# Designing a nanobody against a MutT/nudix family protein

The target is a MutT/nudix family protein from Mesobacillus, possibly a single domain of it.

Target sequence: MNFDTIIEDPLQANVERTIERVAIRAIIMVNNRILLIQSSRGDFKFPGGGLEENESHEECLIREVREETGYIHCIVNDKVGTVTEKKMDEYINNALFQMTSHYYLCDLATDEKQPYNWLGTKLN

Starting nanobody, numbered sequentially along the chain: QVQLVESGGGLVQPGGSLRLSCAASGITISTSSAGWYRQAPGKQRELVARSGVISGPLYADSVKGRFTISRDNDKSTVYLQMNSLKPEDTAVYYCNIVPFNPSNPGLGRSWGQGTQVTVSS

The predicted pose of the binder on its target:
Amino acid sequence: MNFDTIIEDPLQANVERTIERVAIRAIIMVNNRILLIQSSRGDFKFPGGGLEENESHEECLIREVREETGYIHCIVNDKVGTVTEKKMDEYINNALFQMTSHYYLCDLATDEKQPYNWLGTKLN
Amino acid sequence: QVQLVESGGGLVQPGGSLRLSCAASGITISTSSAGWYRQAPGKQRELVARSGVISGPLYADSVKGRFTISRDNDKSTVYLQMNSLKPEDTAVYYCNIVPFNPSNPGLGRSWGQGTQVTVSS
Repeated sequence: MNFDTIIEDPLQANVERTIERVAIRAIIMVNNRILLIQSSRGDFKFPGGGLEENESHEECLIREVREETGYIHCIVNDKVGTVTEKKMDEYINNALFQMTSHYYLCDLATDEKQPYNWLGTKLN
Repeated sequence: QVQLVESGGGLVQPGGSLRLSCAASGITISTSSAGWYRQAPGKQRELVARSGVISGPLYADSVKGRFTISRDNDKSTVYLQMNSLKPEDTAVYYCNIVPFNPSNPGLGRSWGQGTQVTVSS
């Protein structure tokens, strides 16, 4: 399965600039349930985060899964789709914020985890 | 040297069963992600089933309930049990194994040469 989805809010003002970010997200199945993380606001999201300079998508996912779930043995497999979100930026007037998130199927090679030091991880 | 050898393909009538095997050498499968992919003539290769050690199994919708991925670590072999076969399952089936490699992610990702499965009356 592969998806390419665009989600955008109606524009409320003239767009004078676009702020673009790229995020990489992991889809991991454990015990027939999808591994999700809970934000400090209570929202659930797929493990992942912003792509850093000079970082591959695989490197980003391994880093983000380790940081957010503690699992240190993430294996990145097939890309399954993208989601592009567009909305007006909360902080910069007349700026469009565009986030493109790339989704990958990932596996865990072991259940080994680094010491836990953030909010909990939830299986769904 | 990693080598993956698929076997168990063949000609079978609709409704029949086959068990594919992927014998792996030069790689530790007990800590690897393993999967089966298929490619029909003129089509792109597609995921059929995939499993990690504690993750998965994950199946393509078209094969759920009919196919089962498994592994035997002692024999260093990954399996695909295919039941209730349909003409649409006709393809070359490929084994894919990705070992754990934290220093160089993706290094050692390996494919077999494929085994033909043909489902026809």

Every structure and every effect on binding described here comes from computation, not experiment.

## CDR2 and its surroundings

Should I54E/P99W be made, recognition of the target is predicted to deteriorate sharply. In the starting design, our first reference, the binder's Ile54 rests against target Tyr71, Leu108, Thr110 and Asp111, while its Pro99 only grazes target Ile75. The new design has no reliable pose. Glutamate may be unwelcome beside an aspartate, or tryptophan may be too large.

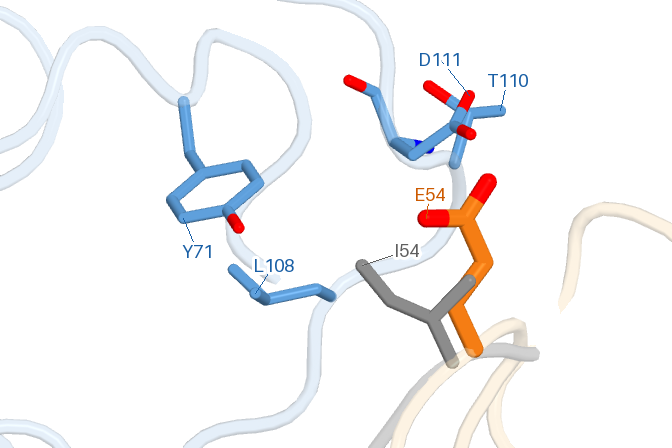
I54E laid onto the earlier pose near target Tyr71, Leu108, Thr110 and Asp111, with the old side chain gray, the new one orange and target residues blue. Only one of the repeated predictions is pictured each time, with dashes for its possible hydrogen bonds; the text follows the consensus of the predictions, so the two can differ.

For V53F/S55D, the model expects binding to fall steeply. The binder's Val53 lies against target Ala109, and its Ser55 hydrogen-bonds to target Asp107 and the Leu108 backbone. No dependable pose emerges after the replacements. Aspartate would put one negative charge beside another, though the bulky phenylalanine could also contribute.

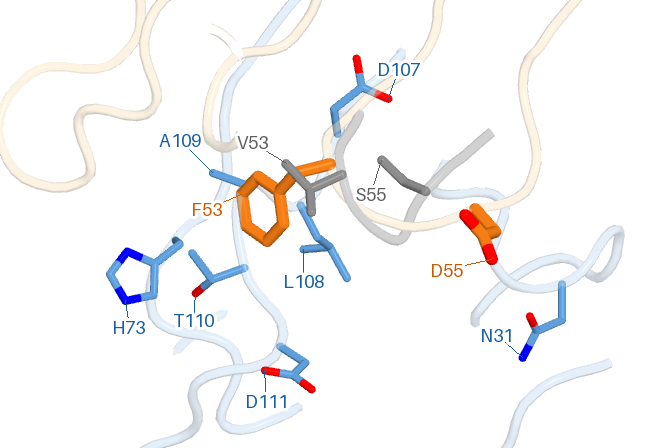
V53F and S55D laid onto the earlier pose near target Asp107, Leu108 and Ala109.

S32G/L58R leaves predicted affinity below that of the reference. The binder's Gly32 gains a backbone hydrogen bond with target Ala109, and its Arg58 leans on target Leu105 as the leucine did. However, binder Ser33 loses its bond to target Asn77, and binder Tyr37 stops packing against target Asp78, which may outweigh the gain.

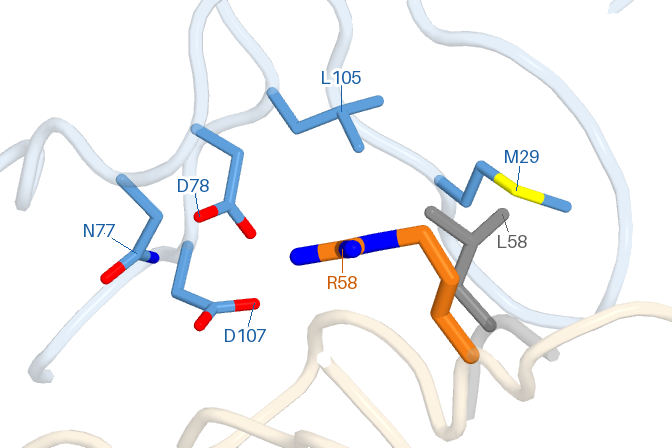
L58R with target Met29, Asn77, Asp78, Leu105 and Asp107.

If S51L/V98S is engineered into this binder, the target is expected to find it a looser partner. The binder's Ser51 hardly reaches target Asp107, but its Val98 sits against target Ile75, a natural hydrophobic pairing. A small, polar serine would plausibly weaken that pairing, although the new pose is too uncertain to confirm it.

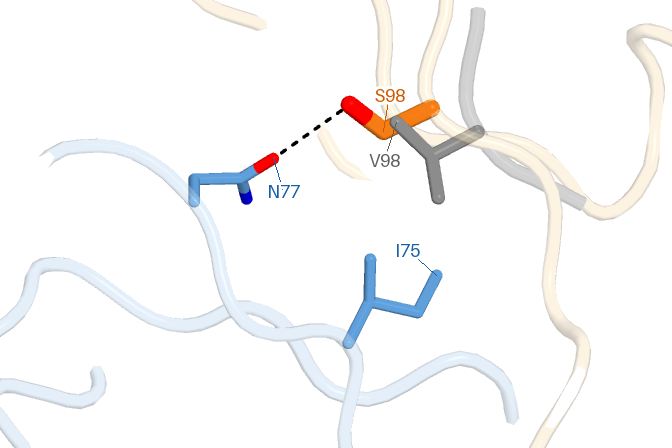
V98S with target Ile75 and Asn77.

G52V/S55T is likely a setback. The binder's Val52 now presses on target Asp107, while its Thr55 touches target Val30 and lacks the serine's hydrogen bonds. The backbone bond between binder Gly56 and target Met29 also disappears. Threonine keeps a hydroxyl, but branched side chains may shift this loop out of bonding position.

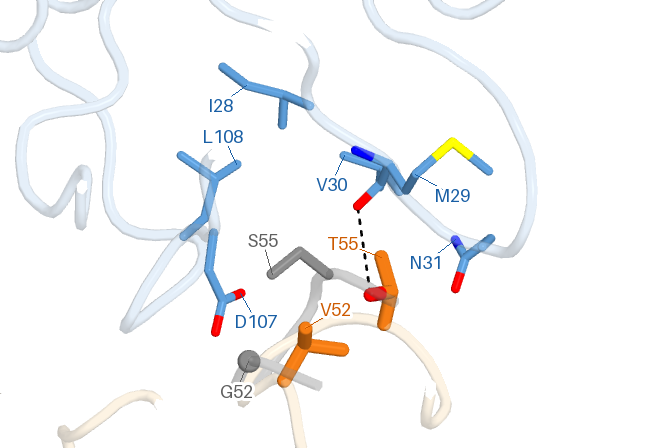
G52V and S55T with target Met29, Val30, Asp107 and Leu108.

Should G56P/L107N be made, recognition is predicted to improve. The binder's Pro56 trades glycine's backbone bond for packing against target Met29, and position 107 of the binder makes no consistent contact before or after. Binder Arg50 moves its salt bridge from target Asp107 to Asp78. Target Asp107 loses binder Ser33 but gains bonds from the binder backbone at Val53 and Ile54. Proline may stiffen CDR2 in a useful shape, though neither replacement is tested alone. Both carry forward into the new reference.

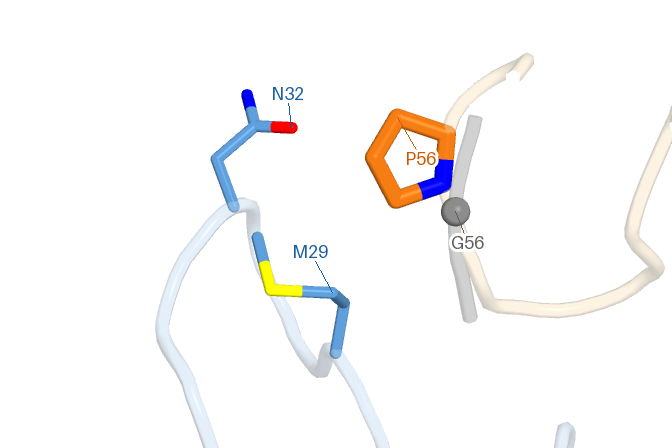
G56P with target Met29 and Asn32.

## The target strand from Ile75 to Asp78

For S33A/R50K, the model expects binding to fall. The binder's Ala33 touches target Ile75 but has no hydroxyl to bond with target Asn77. Its Lys50 keeps the salt bridge to target Asp78, bonds to Asn77 and reaches Leu105. The lost hydroxyl may matter, but the contacts do not clearly explain the decline.

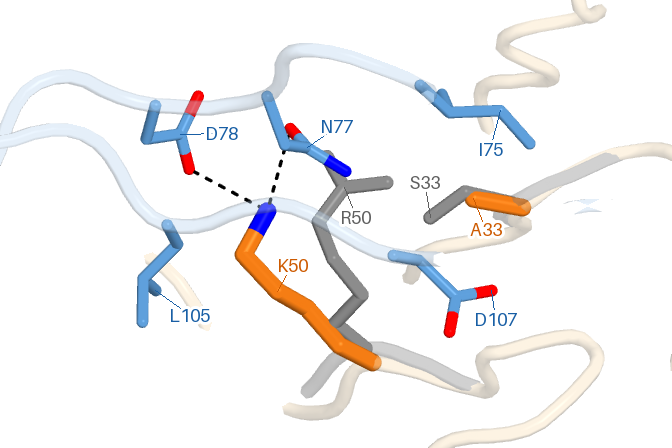
S33A and R50K with target Ile75, Asn77, Asp78, Leu105 and Asp107.

V98L/P105S diminishes computed affinity relative to the reference. The binder's Leu98 keeps target Ile75 and extends to Asn77, while its Ser105 gives up proline's packing on the target helix at Glu58, Glu59 and Ile62. Binder Arg50 loses its salt bridge, and binder Ile54 and Arg109 lose hydrogen bonds. The longer leucine may nudge the surfaces apart, but serine cannot be ruled out as the cause.

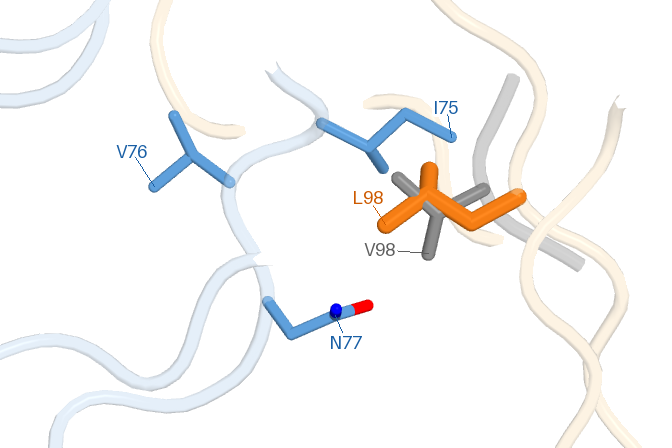
V98L with target Ile75, Val76 and Asn77.

## CDR2 and the target around Asp107

If S55R/P105G is engineered in, the target is predicted to find the binder a much looser partner. In the reference, binder Ser55 bonds to target Asp107 and the Met29 backbone, and binder Pro105 lies on the helix. The model cannot place the new design with confidence. Arginine complements aspartate in charge, but may be too long for a site that serine fits.

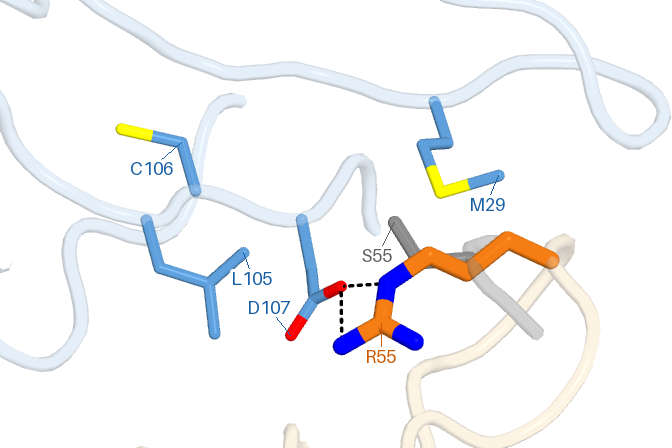
S55R with target Met29, Leu105, Cys106 and Asp107.

G52K/I54H is likely a major setback. The binder's Gly52 skims target Asp107, and its Ile54 nestles against target Val30, Leu108 and Thr110. Again there is no trustworthy pose. Lysine may not fit where glycine sat, and histidine is more polar than this patch may prefer.

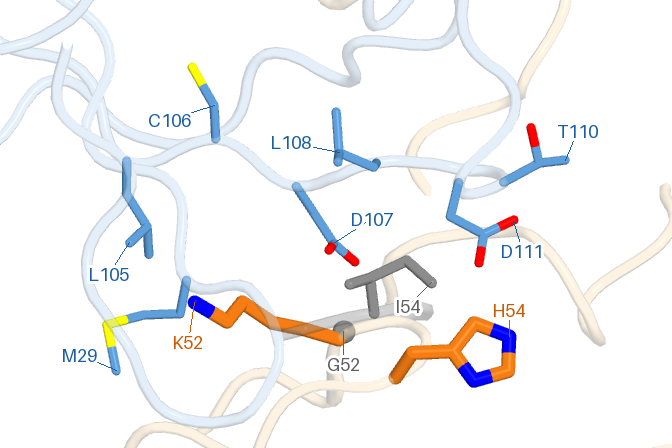
G52K and I54H laid onto the earlier pose near target Asp107, Leu108 and Thr110.

Should V53I/L58V be made, recognition is expected to deteriorate. The binder's Ile53 keeps valine's contacts with target Asp107 and Ala109, and its Val58 still meets target Leu105. Some packing is gained elsewhere, while binder Arg109 loses its bond to the target's Asn77 backbone. These small shifts offer no clear explanation.

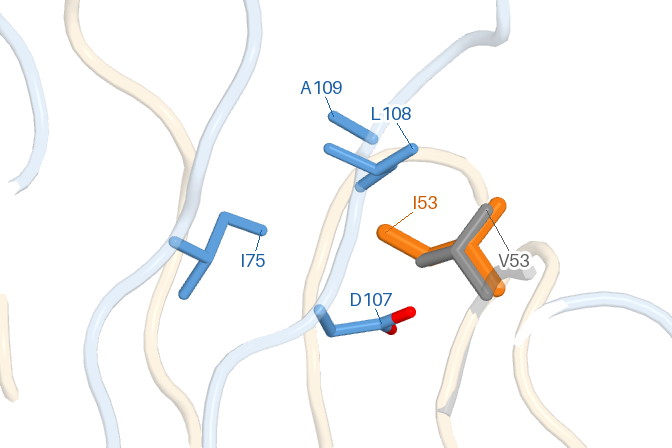
V53I with target Ile75, Asp107, Leu108 and Ala109.

For S55R/R109I, the model expects binding to fall, and the nanobody docks differently. Binder Arg109 had bonded to the target backbone at Val76 and Asn77. Now binder Arg55 leaves the serine's site to make those bonds and a salt bridge with target Glu58, while binder Ile109 lands on target Met29 and Ile34. The swap suggests that this stretch of backbone attracts an arginine.

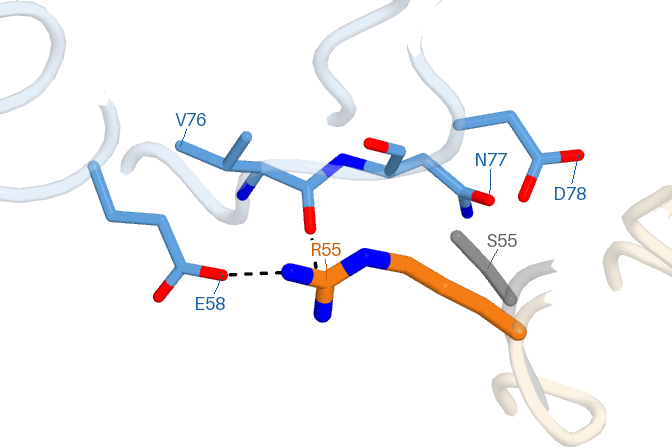
S55R with target Glu58, Val76, Asn77 and Asp78, with the old binder laid onto the new pose.

G52Y/S55T leaves predicted affinity far below the reference, with no reliable pose. The replacements remove the binder's tiny Gly52 and bonding Ser55, both beside target Asp107. The same threonine fared less badly with valine at 52, which suggests crowding by tyrosine, although the reference has changed since then.

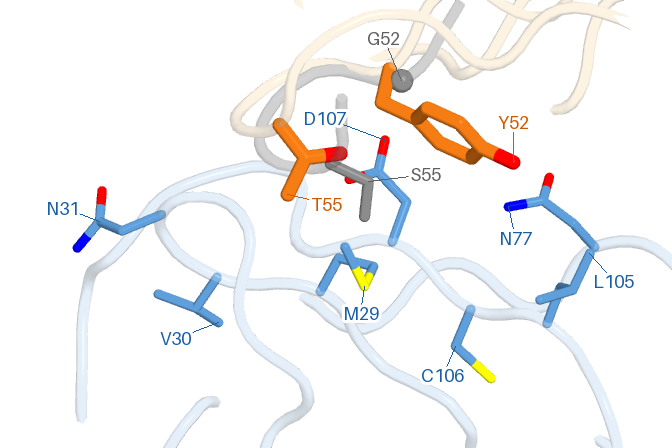
G52Y and S55T with target Met29, Val30, Asn31 and Asp107.

If R50G/S55F is engineered in, the target is expected to find the binder a far looser partner. Glycine cannot form binder Arg50's salt bridge with target Asp78, and phenylalanine lacks the hydroxyl that binder Ser55 offers target Asp107. Losing both polar anchors may be why no convincing pose is found.

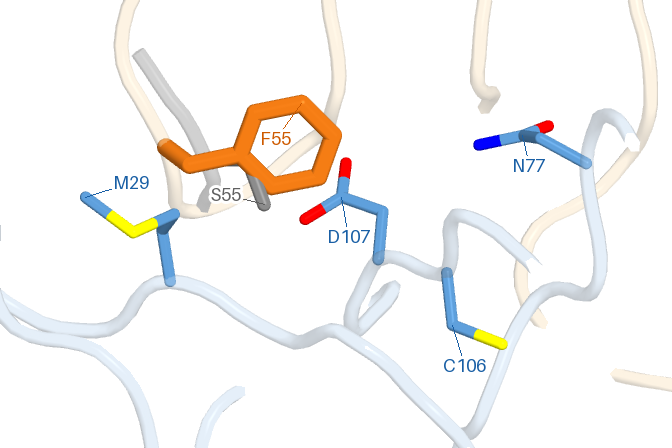
S55F laid onto the earlier pose near target Met29, Asn77, Cys106 and Asp107.

I54F/P99A is likely an improvement. The binder's Phe54 covers target Leu108, Thr110 and Asp111 and forms a backbone bond with target Asn31. Its Ala99, like the proline, only brushes target Ile75. Binder Ser33 regains target Asp107, while the CDR2 backbone lets go of it, and binder Ser55 packs on target Met29 instead of bonding to it. A broad hydrophobic ring plausibly suits this patch, though alanine may help by relaxing CDR3. Both replacements join the reference.

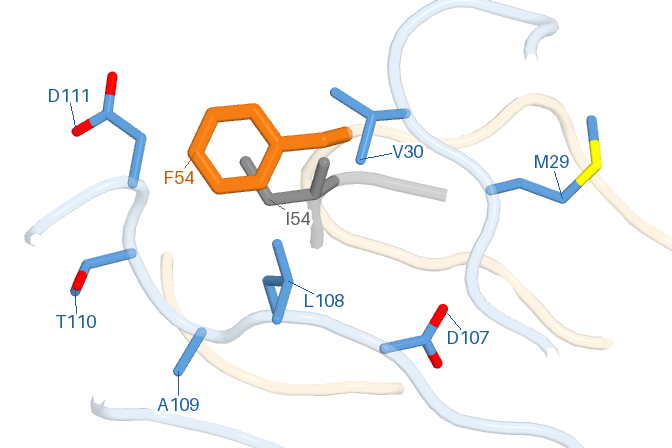
I54F with target Val30, Leu108, Thr110 and Asp111.

## CDR3 and the target helix

Should N101D/P105G be made, recognition is predicted to improve. The binder's position 101 has no lasting contact as either residue. Its Pro105 no longer holds the helix in this reference, and Gly105 merely grazes target Ile62. Direct contacts do not explain the gain, which may come from a change in loop shape. This design becomes the reference, and its glycine suggests that P105G was not the main problem when paired with S55R.

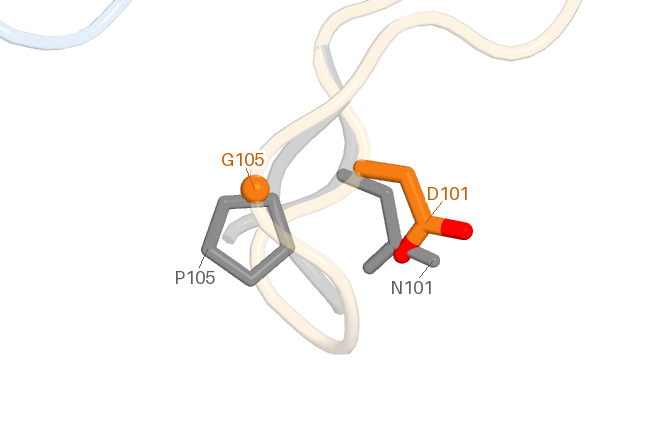
N101D and P105G, with no target residue close enough to be drawn.

For Y59G/F100D, the model expects binding to fall. The binder's position 59 stays clear of the target. Its Phe100 spans target Ile62 and His73, whereas Asp100 bonds to His73 and loses Ile62. A hydrogen bond may be poor compensation for hydrophobic packing, though glycine could also loosen the binder's fold.

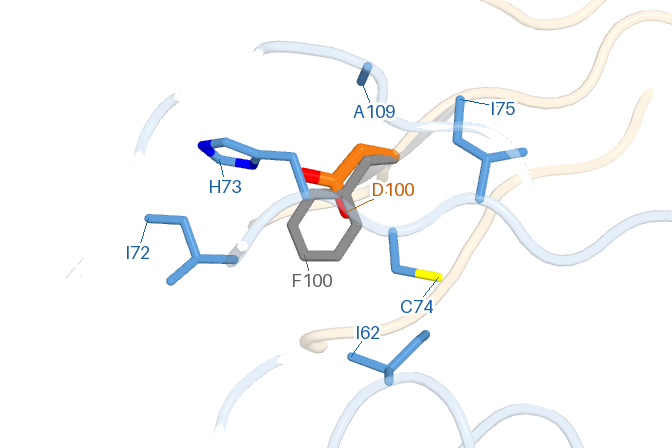
F100D with target Ile62, His73 and Ile75.

F100Y/G106M keeps predicted affinity at about the reference level. The binder's Tyr100 holds target His73 but not Ile62, while its Met106 packs on target Glu58 and Glu59, adding to glycine's faint contact with the helix. Binder Ser33 loses target Asp107 and binder Phe54 loses target Asn31, but the CDR2 backbone regains Asp107. Gains and losses may cancel, and neither replacement is kept.

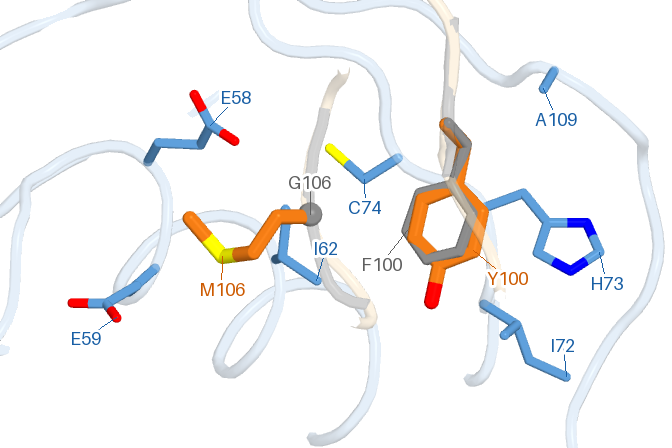
F100Y and G106M with target Glu58, Glu59, Ile62 and His73.

## The whole interface

The best design carries I54F/G56P/P99A/N101D/P105G/L107N. It is predicted to bind far better than the starting nanobody, and its modelled interface is a confident one.

Final sequence: QVQLVESGGGLVQPGGSLRLSCAASGITISTSSAGWYRQAPGKQRELVARSGVFSPPLYADSVKGRFTISRDNDKSTVYLQMNSLKPEDTAVYYCNIVAFDPSNGGNGRSWGQGTQVTVSS

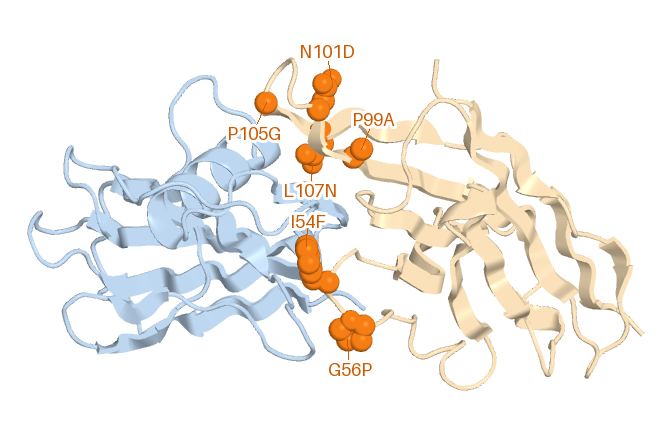
The final complex, with the target pale blue, the binder pale orange and side chains that differ from the start as orange spheres.

Because replacements came in pairs, preferences at single positions remain inferences. At the polar center, the predictions favor small hydroxyl side chains on the binder: Ser33 for target Asn77 and Asp107, and Ser55 for Asp107. Binder Tyr37 and Arg50 hold target Asp78, by a hydrogen bond and a salt bridge respectively. Binder Arg109 pairs with target Glu58 and the Val76 backbone. Binder Asn107, which had no consistent contact when introduced, now bonds to target Glu58 and the backbone of Cys74 and Val76.

Around that center, the predictions favor hydrophobic packing. Binder Phe54 covers target Val30, Leu108, Thr110 and Asp111, Pro56 meets target Met29, and Leu58 meets target Leu105. In CDR3, a compact Val98 suits target Ile75, and an aromatic residue at 100 suits target His73.

The predictions argue against enlarging the binder's Gly52, replacing its Ser55, putting charged or polar residues at 54, putting aspartate at 100, or removing the arginines at 50 and 109. Overall, they favor a binder with small residues beside target Asp107, positive charges facing target Glu58 and Asp78, and aromatic rings on the flanking patches.